# Designing a nanobody against a PadR family regulator

How do you grip a surface where greasy side chains sit right beside charged ones? That is the problem posed by our site on a PadR family transcriptional regulator from Peribacillus. Its helices mix methionines, leucines and valines with acidic residues, and a binder that covers this surface has to make up for the water it strips from the polar groups.

Here is the target: MEDKLNQLKRAMKRTVFADVKFTDKQKTAIKQRLVQAKESDEEVMIAIFRILQEDQSGYQIMSSLIRRGIEKFTEQEGILYTMLHDLEQRGFIEAKWEQTEKKSYCLSNKGRRMLAKSESKQNAGSYILQTVLEG

Here is the starting nanobody: EVQLLESGGGEVQPGGSLRLSCAASGFTVSSSPMSWYRQAPGKQREWVSVILTDGETYYAESVKGRFTISRDNAKNTLYLQMSSLRAEDTAVYYCARILLLYFGRYSFSWGQGTLVTVKP

The two are predicted to dock like this:
């Protein structure tokens, strides 16, 4: 968290904005947008893990995300499938085929253990996201 | 250095077919998820199809059963076979490479697009 925020602050200083004087209110709004973007990723990750405690198709996952107010993948559904594939390759979820017609997903044993550990944290989504990024 | 060049767009009657091609350079098409997007006049760019590194394919509901994404690794080319075209399919079609920055965040390399017009 802190390292990425500091990297972004340095990038902002090196851009055209380096010579622009921001009010305190503008600085706060910029920081809030950066924090909100990070929190959105954390929110999505914990939601996906919670949804996949049970077998779900890609359609069911999308519908569940929308019901939870997560519309990140609307008009960009290919990103969801890419993310699910990445989670599968990293061993956090498993895929099943039902009679060759439908692919469904669920948490693997590794994914279930990580979700269980995350539920004892103050920020479960941050824990899951960090753990997936590391390995 | 990554470049994507779409071709194969044109005018077609409703019910017709077209095959779009996307020639890639600077990377191997099988090494990344590859996707097609489209943008109709006055609308946001929308996802059409993706082919994952293991060859699995997915489609937007609006094109499922009518469009087929594929790749030819020897030619380093991505394809979109479109059939049963409708007026609603009129758009500029974009080839895209999906690159993982970190989990939950993806970067796209885009082609310039190729226009498909389905005449009423």
């Amino acid at each position: 968290m802190e390292d990425k925020l500091n990297q972004l602050k340095r990038a902002m200083k090196r851009t055209v904005f380096a010579d622009v004087k921001f009010t305190d209110k503008q600085k706060t709004a910029i920081k809030q947008r950066l924090v909100q973007a990070k929190e959105s990723d954390e929110e999505v990750m914990i939601a996906i893990f919670r949804i996949l405690q049970e077998d779900q198709s890609g359609y069911q996952i999308m519908s569940s995300l929308i019901r939870r107010g997560i519309e990140k993948f609307t008009e960009q559904e290919g990103i969801l499938y890419t993310m699910l594939h990445d989670l599968e390759q990293r061993g956090f979820i498993e895929a099943k085929w039902e009679q060759t017609e439908k692919k469904s997903y669920c948490l693997s044993n590794k994914g279930r253990r990580m979700l269980a550990k995350s539920e004892s944290k103050q920020n479960a989504g941050s824990y899951i996201l960090q753990t997936v990024l590391e390995g | 250095e990554v470049q994507l060049l779409e071709s194969g767009g044109g005018e077609v009657q409703p019910g017709g077919s077209l095959r779009l091609s996307c020639a890639a350079s600077g990377f191997t098409v099988s090494s990344s998820p590859m996707s097609w997007y489209r943008q109709a006049p006055g609308k946001q760019r929308e996802w059409v199809s993706v082919i994952l590194t293991d060859g699995e394919t997915y489609y937007a509901e609006s094109v499922k059963g009518r469009f087929t994404i594929s790749r030819d690794n020897a030619k380093n080319t991505l394809y979109l076979q479109m059939s049963s075209l409708r007026a609603e399919d009129t758009a500029v079609y974009y080839c895209a490479r999906i690159l993982l920055l970190y989990f939950g965040r993806y970067s796209f390399s885009w082609g310039q697009g190729t226009l498909v017009t389905v005449k009423p």

Structures and binding changes alike are computed, not measured, and reflect how a predictive model judges each variant's interface. Numbering runs sequentially along each chain and follows no antibody scheme.

At the start, Phe103 in the binder's CDR3 lies among target residues that include Met45, Met83, Leu87 and Val132. CDR2 faces the target's Gly78, Tyr81 and His85, and the binder's framework Trp47 makes a backbone hydrogen bond to target Glu75. We compare each mutant with the baseline, meaning the best design so far.

1. We change Glu56 to Asn in CDR2, and the mutation is predicted to be neutral. The glutamate forms a salt bridge with target Lys103, whereas the shorter, uncharged asparagine only grazes target Lys102, and the binder shifts. The bridge appears dispensable, but with nothing gained we keep Glu56.

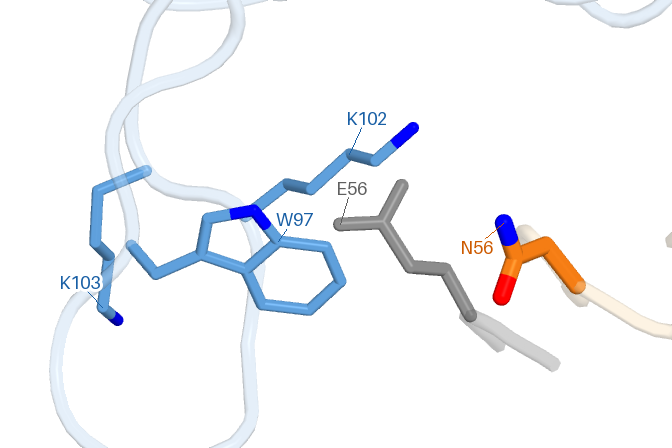
Glu56 to Asn near target Trp97, Lys102 and Lys103, with the old side chain gray, the new one orange and target residues blue. Here and below, any dashes link polar atoms that lie close in one sampled model; the text follows the consensus of the predictions, so the two can differ.

2. Gly104 to Leu, in CDR3, gives a predicted gain. Glycine offers a backbone hydrogen bond to target Lys72, while leucine lays a side chain against target Asp41, Val44 and Met83. The added nonpolar contact probably outweighs what is lost, including a hydrogen bond from binder Tyr106 to target Asp86. This mutant becomes the baseline.

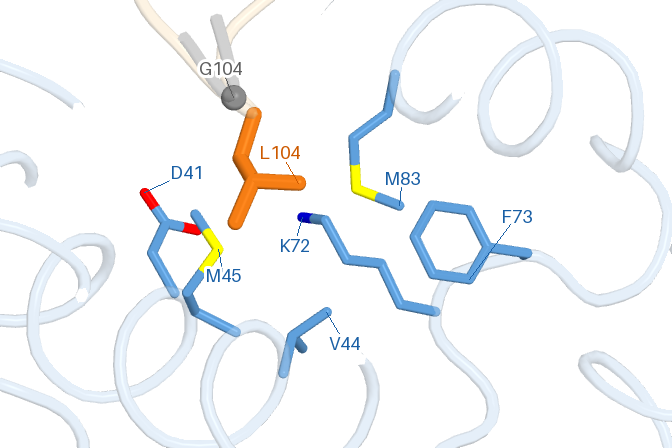
Gly104 to Leu, with target Asp41, Val44, Met45, Lys72 and Met83.

3. Next door in CDR3, Arg105 to His leaves the ranking about level. Arginine rests on target Ala37, close to the like charge of target Lys72. Histidine instead meets the target's Ile30 and Leu34 and hydrogen bonds to its Asp41. One set of contacts seems about as useful as the other, and Arg105 stays.

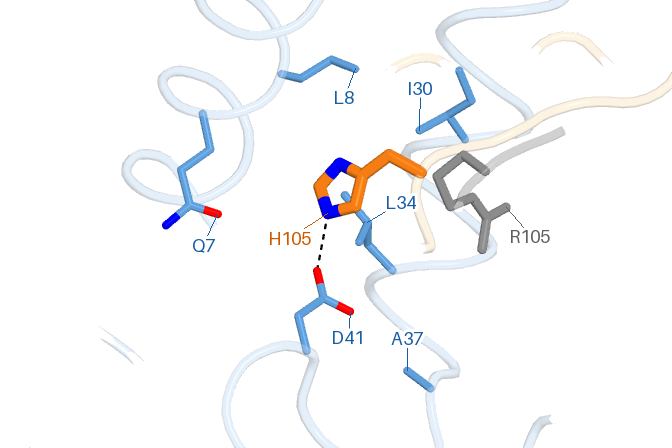
Arg105 to His, with target Ile30, Leu34, Ala37 and Asp41.

4. Tyr58 to Asp, in CDR2, brings a large predicted loss. The tyrosine leans on target Tyr81 and hydrogen bonds to target Lys103 and Tyr105. With aspartate, the binder cannot be placed reliably, so we have no new contacts to read. Plausibly a small, charged group cannot replace a ring here, even with a lysine nearby. The baseline stands.

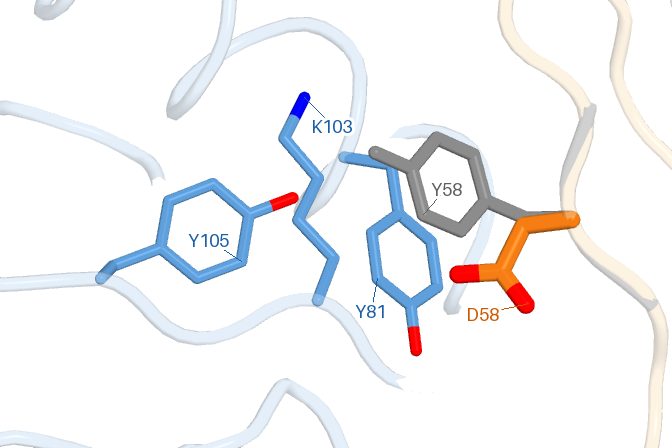
Tyr58 to Asp, with the mutant laid onto the earlier design's pose beside target Tyr81, Lys103 and Tyr105.

5. In CDR3, Tyr106 to Arg is predicted to be deleterious. Both side chains touch target Ile79, but arginine trades a hydrogen bond with target Gln76 for one with target Thr82 and a salt bridge to target Asp86. That sounds attractive, yet partly burying a charge has a cost, and binder Val50 also loses contact with target Gly78. Either could contribute, and we retain the tyrosine.

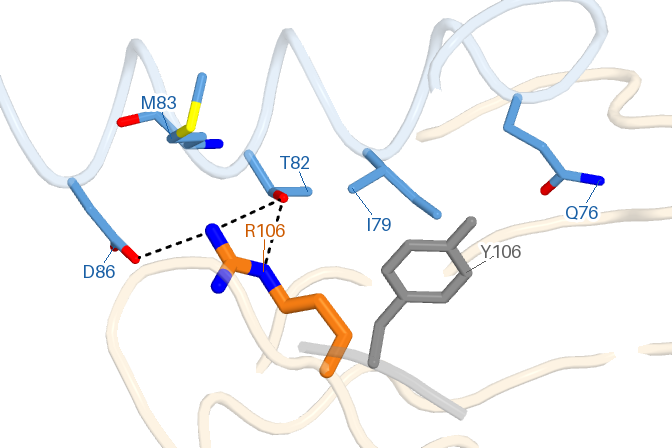
Tyr106 to Arg, with target Gln76, Ile79, Thr82 and Asp86.

6. Back in CDR2, Tyr58 to His ranks higher. Histidine keeps a ring against target Tyr81 while giving up the hydrogen bonds to target Lys103 and Tyr105. Meanwhile binder Asp54 gains a hydrogen bond to target His85, and binder Glu56 settles against target Trp97 and Lys103. The smaller ring may let the rest of the loop fit better. His58 joins Leu104 in the baseline.

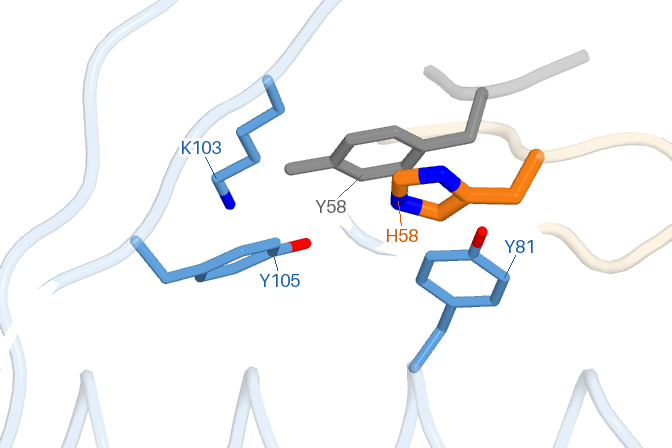
Tyr58 to His, with target Tyr81, Lys103 and Tyr105.

7. Leu101 to Pro, in CDR3, makes no appreciable predicted difference. Leucine only brushes target Thr15 and Phe17, and proline finds no consistent partner. There is little contact to lose, and the loop apparently tolerates proline's restricted backbone. We continue with Leu101.

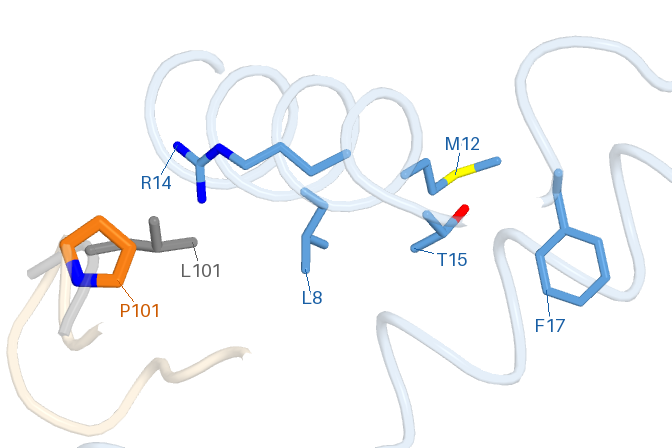
Leu101 to Pro, with target Leu8, Met12, Thr15 and Phe17.

8. With His58 to Val in CDR2, the mutant ranks far lower. Valine still touches target Tyr81, but binder Glu56 loses target Trp97 and binder Leu100 loses target Asp86. Taking tyrosine, histidine, aspartate and valine together, we can infer that this position prefers a flat aromatic ring, and that merely reaching the target is not enough. His58 remains.

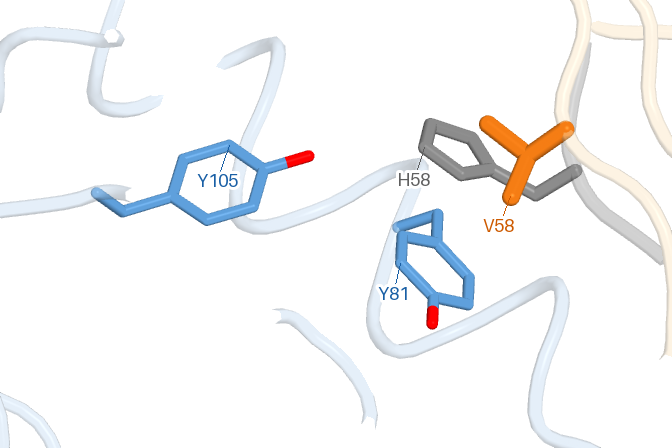
His58 to Val, with target Tyr81 and Tyr105.

9. Tyr102 to Ala, in CDR3, is predicted to be neutral. The ring's contacts with target Leu8 and Leu133 disappear, and alanine makes no lasting ones of its own. However, the binder shifts, and its Phe103 picks up target Leu133 and Asp86, which may compensate. The baseline keeps its tyrosine.

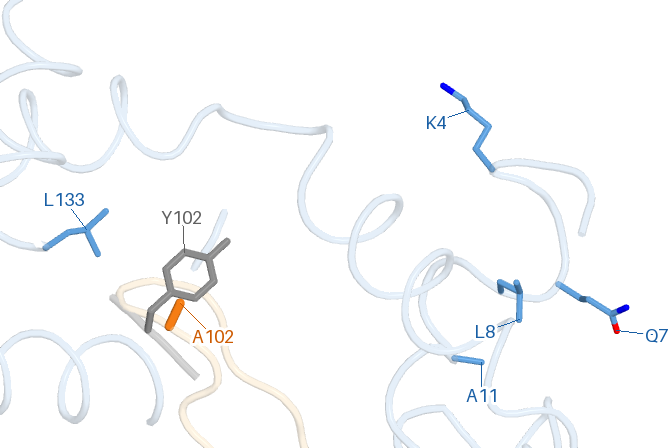
Tyr102 to Ala, with target Gln7, Leu8, Ala11 and Leu133.

10. For Val50 to Thr in CDR2, the result is a predicted loss. Valine sits against target Gly78, where the absence of a side chain exposes the helix backbone. Threonine has nearly the same shape but hardly makes that contact, and binder Phe103 also loses target Met83 and Leu87. A hydroxyl seems a poor substitute for a methyl in this spot, so valine stays.

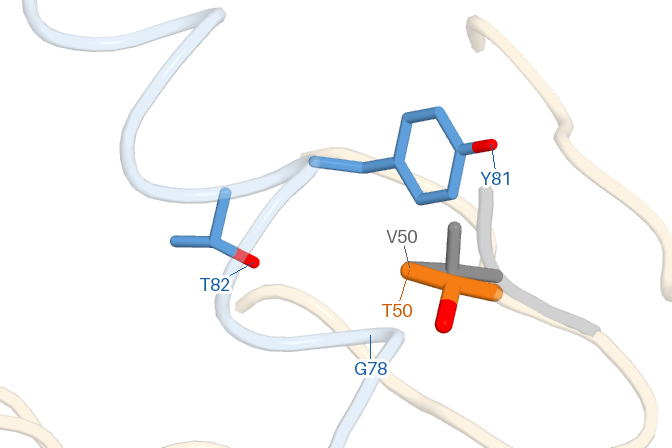
Val50 to Thr, with target Gly78, Tyr81 and Thr82.

11. Leu100 to Asn, in CDR3, ranks alongside the baseline. Leucine's contact with target Asp86 dwindles to a light touch, while binder Phe103 gains that residue along with target Leu129 and Leu133. Other contacts slip, including binder Pro33 on target Thr82. This looks like an even exchange, and we do not carry it forward.

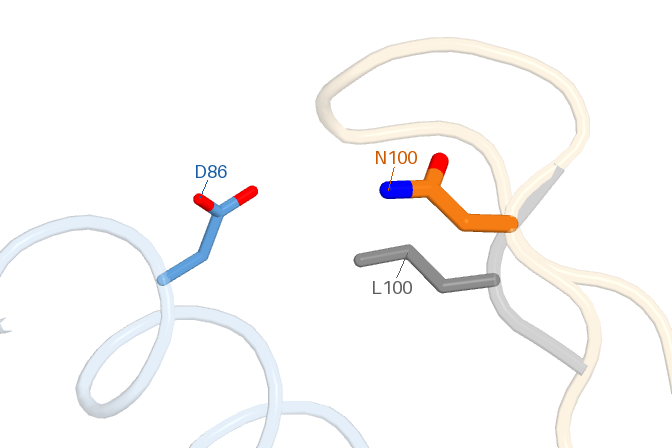
Leu100 to Asn, with target Asp86.

12. Leu52 to His, in CDR2, is predicted to be strongly deleterious. Either residue touches target Thr82 and His85, but with histidine the binder moves, and its Val50, Glu56 and Leu100 lose target Gly78, Trp97 and Asp86, respectively. Perhaps the rigid, polar ring can be accommodated only at the expense of the wider interface. We keep leucine.

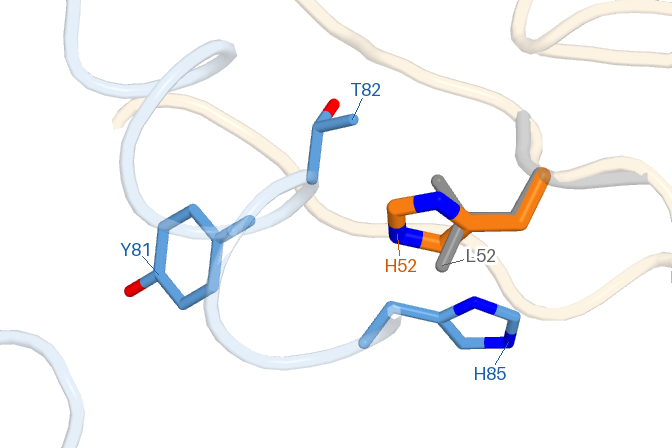
Leu52 to His, with the old binder laid onto the new pose beside target Tyr81, Thr82 and His85.

13. Changing Thr57 to Ser in CDR2 leaves the prediction essentially unchanged. Neither residue holds a contact with the target, so removing a methyl group presumably has little to disturb. The baseline is unaltered.

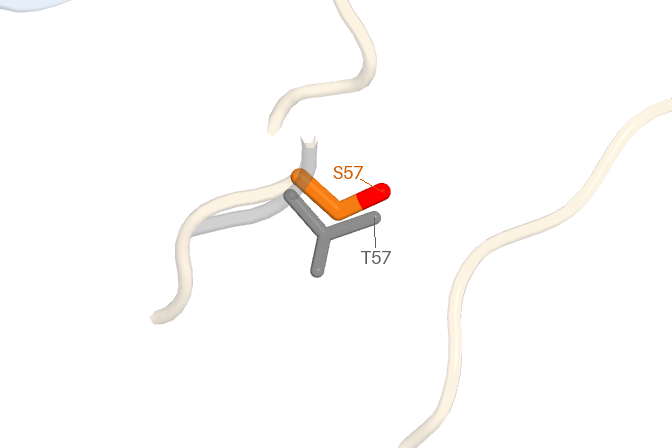
Thr57 to Ser, with no target residue close enough to be drawn.

14. Leu52 to Asn, in CDR2, ranks lower. Asparagine stays against target His85 and replaces leucine's packing on target Thr82 with a hydrogen bond. An amide already bonds well to water, so that new bond may not repay the lost nonpolar contact. Both polar replacements point toward a hydrophobic preference here, and Leu52 remains.

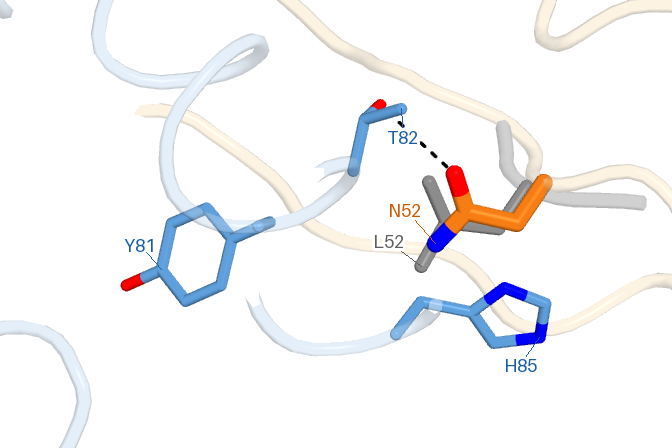
Leu52 to Asn, with target Tyr81, Thr82 and His85.

15. In CDR3, Leu101 to Asp produces a predicted loss. Leucine skims target Thr15 and Phe17, and aspartate skims only the latter. The binder also shifts, separating its Leu100 from target Asp86 and its Phe103 from target Met83. Since proline is tolerated, the likely trouble is placing a charge near nonpolar target residues. We set this mutant aside.

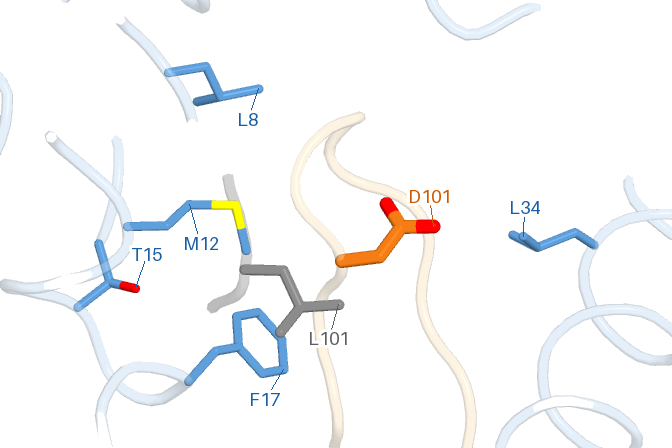
Leu101 to Asp, with target Leu8, Met12, Thr15, Phe17 and Leu34.

16. Asp54 to Tyr, in CDR2, is predicted to be deleterious. Tyrosine still lies against target His85 but lacks aspartate's hydrogen bond to it. The backbone bond between binder Trp47 and target Glu75 also goes, although binder Tyr106 regains its bond to target Asp86. A compact hydrogen bond acceptor seems to suit this position better than a bulky ring, and Asp54 stays.

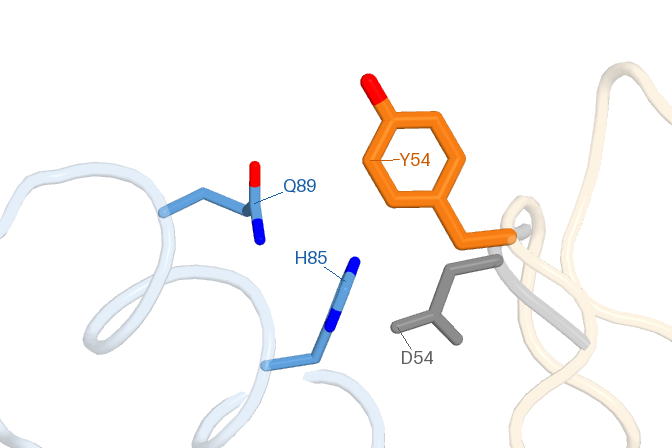
Asp54 to Tyr, with target His85 and Gln89.

17. Phe108 to Leu, in CDR3, is predicted to be beneficial. Phenylalanine presses on target Ile79, whereas leucine only lightly touches that residue and target Gln76. The new interaction is in the binder's framework, where Tyr37 now rests against target Gln76 and hydrogen bonds to it. Trimming the side chain may make room for that approach. Leu108 enters the baseline.

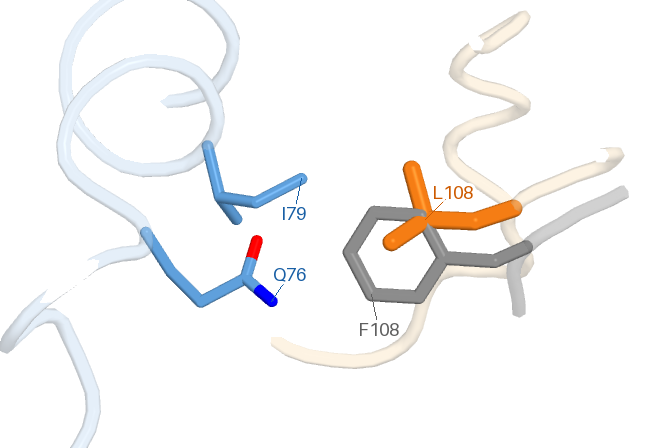
Phe108 to Leu, with target Gln76 and Ile79.

The best design overall combines Tyr58 to His, Gly104 to Leu and Phe108 to Leu. It ranks far higher than the start, and its interface is predicted with confidence.

Here is its sequence: EVQLLESGGGEVQPGGSLRLSCAASGFTVSSSPMSWYRQAPGKQREWVSVILTDGETHYAESVKGRFTISRDNAKNTLYLQMSSLRAEDTAVYYCARILLLYFLRYSLSWGQGTLVTVKP

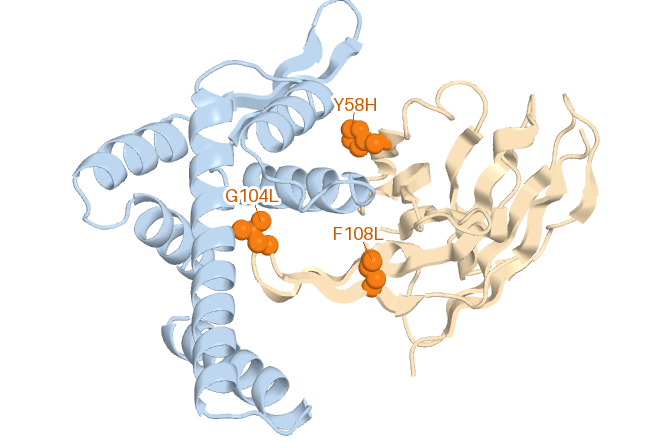
The whole final complex, with the target pale blue, the binder pale orange and the side chains that differ from the start as orange spheres.

So what does this target want from a binder? In CDR3, the predictions favor hydrophobic cover for the patch around target Val44, Met45 and Met83, supplied by binder Leu104 beside Phe103. They prefer tyrosine to arginine at binder position 106, and leucine to phenylalanine at 108, probably so that framework Tyr37 can reach target Gln76. The binder's Phe103 and Trp47 make broad contacts, but neither is mutated, so their importance is inferred from the structures alone.

In CDR2, the predictions favor nonpolar Val50 against target Gly78, Leu52 against target His85, and Asp54 hydrogen bonding to that same histidine. Binder position 58 does best with a ring against target Tyr81, with histidine ahead of tyrosine. Binder positions 56, 57, 100, 102 and 105 each tolerate the one substitution tried.

On the binder, the predictions argue against polar replacements at 50 and 52, a bulky ring at 54, loss of the ring at 58 and a negative charge at 101. At this site, they tend to favor side chains that fit well and keep their neighbors in contact over ones that simply add a hydrogen bond or salt bridge.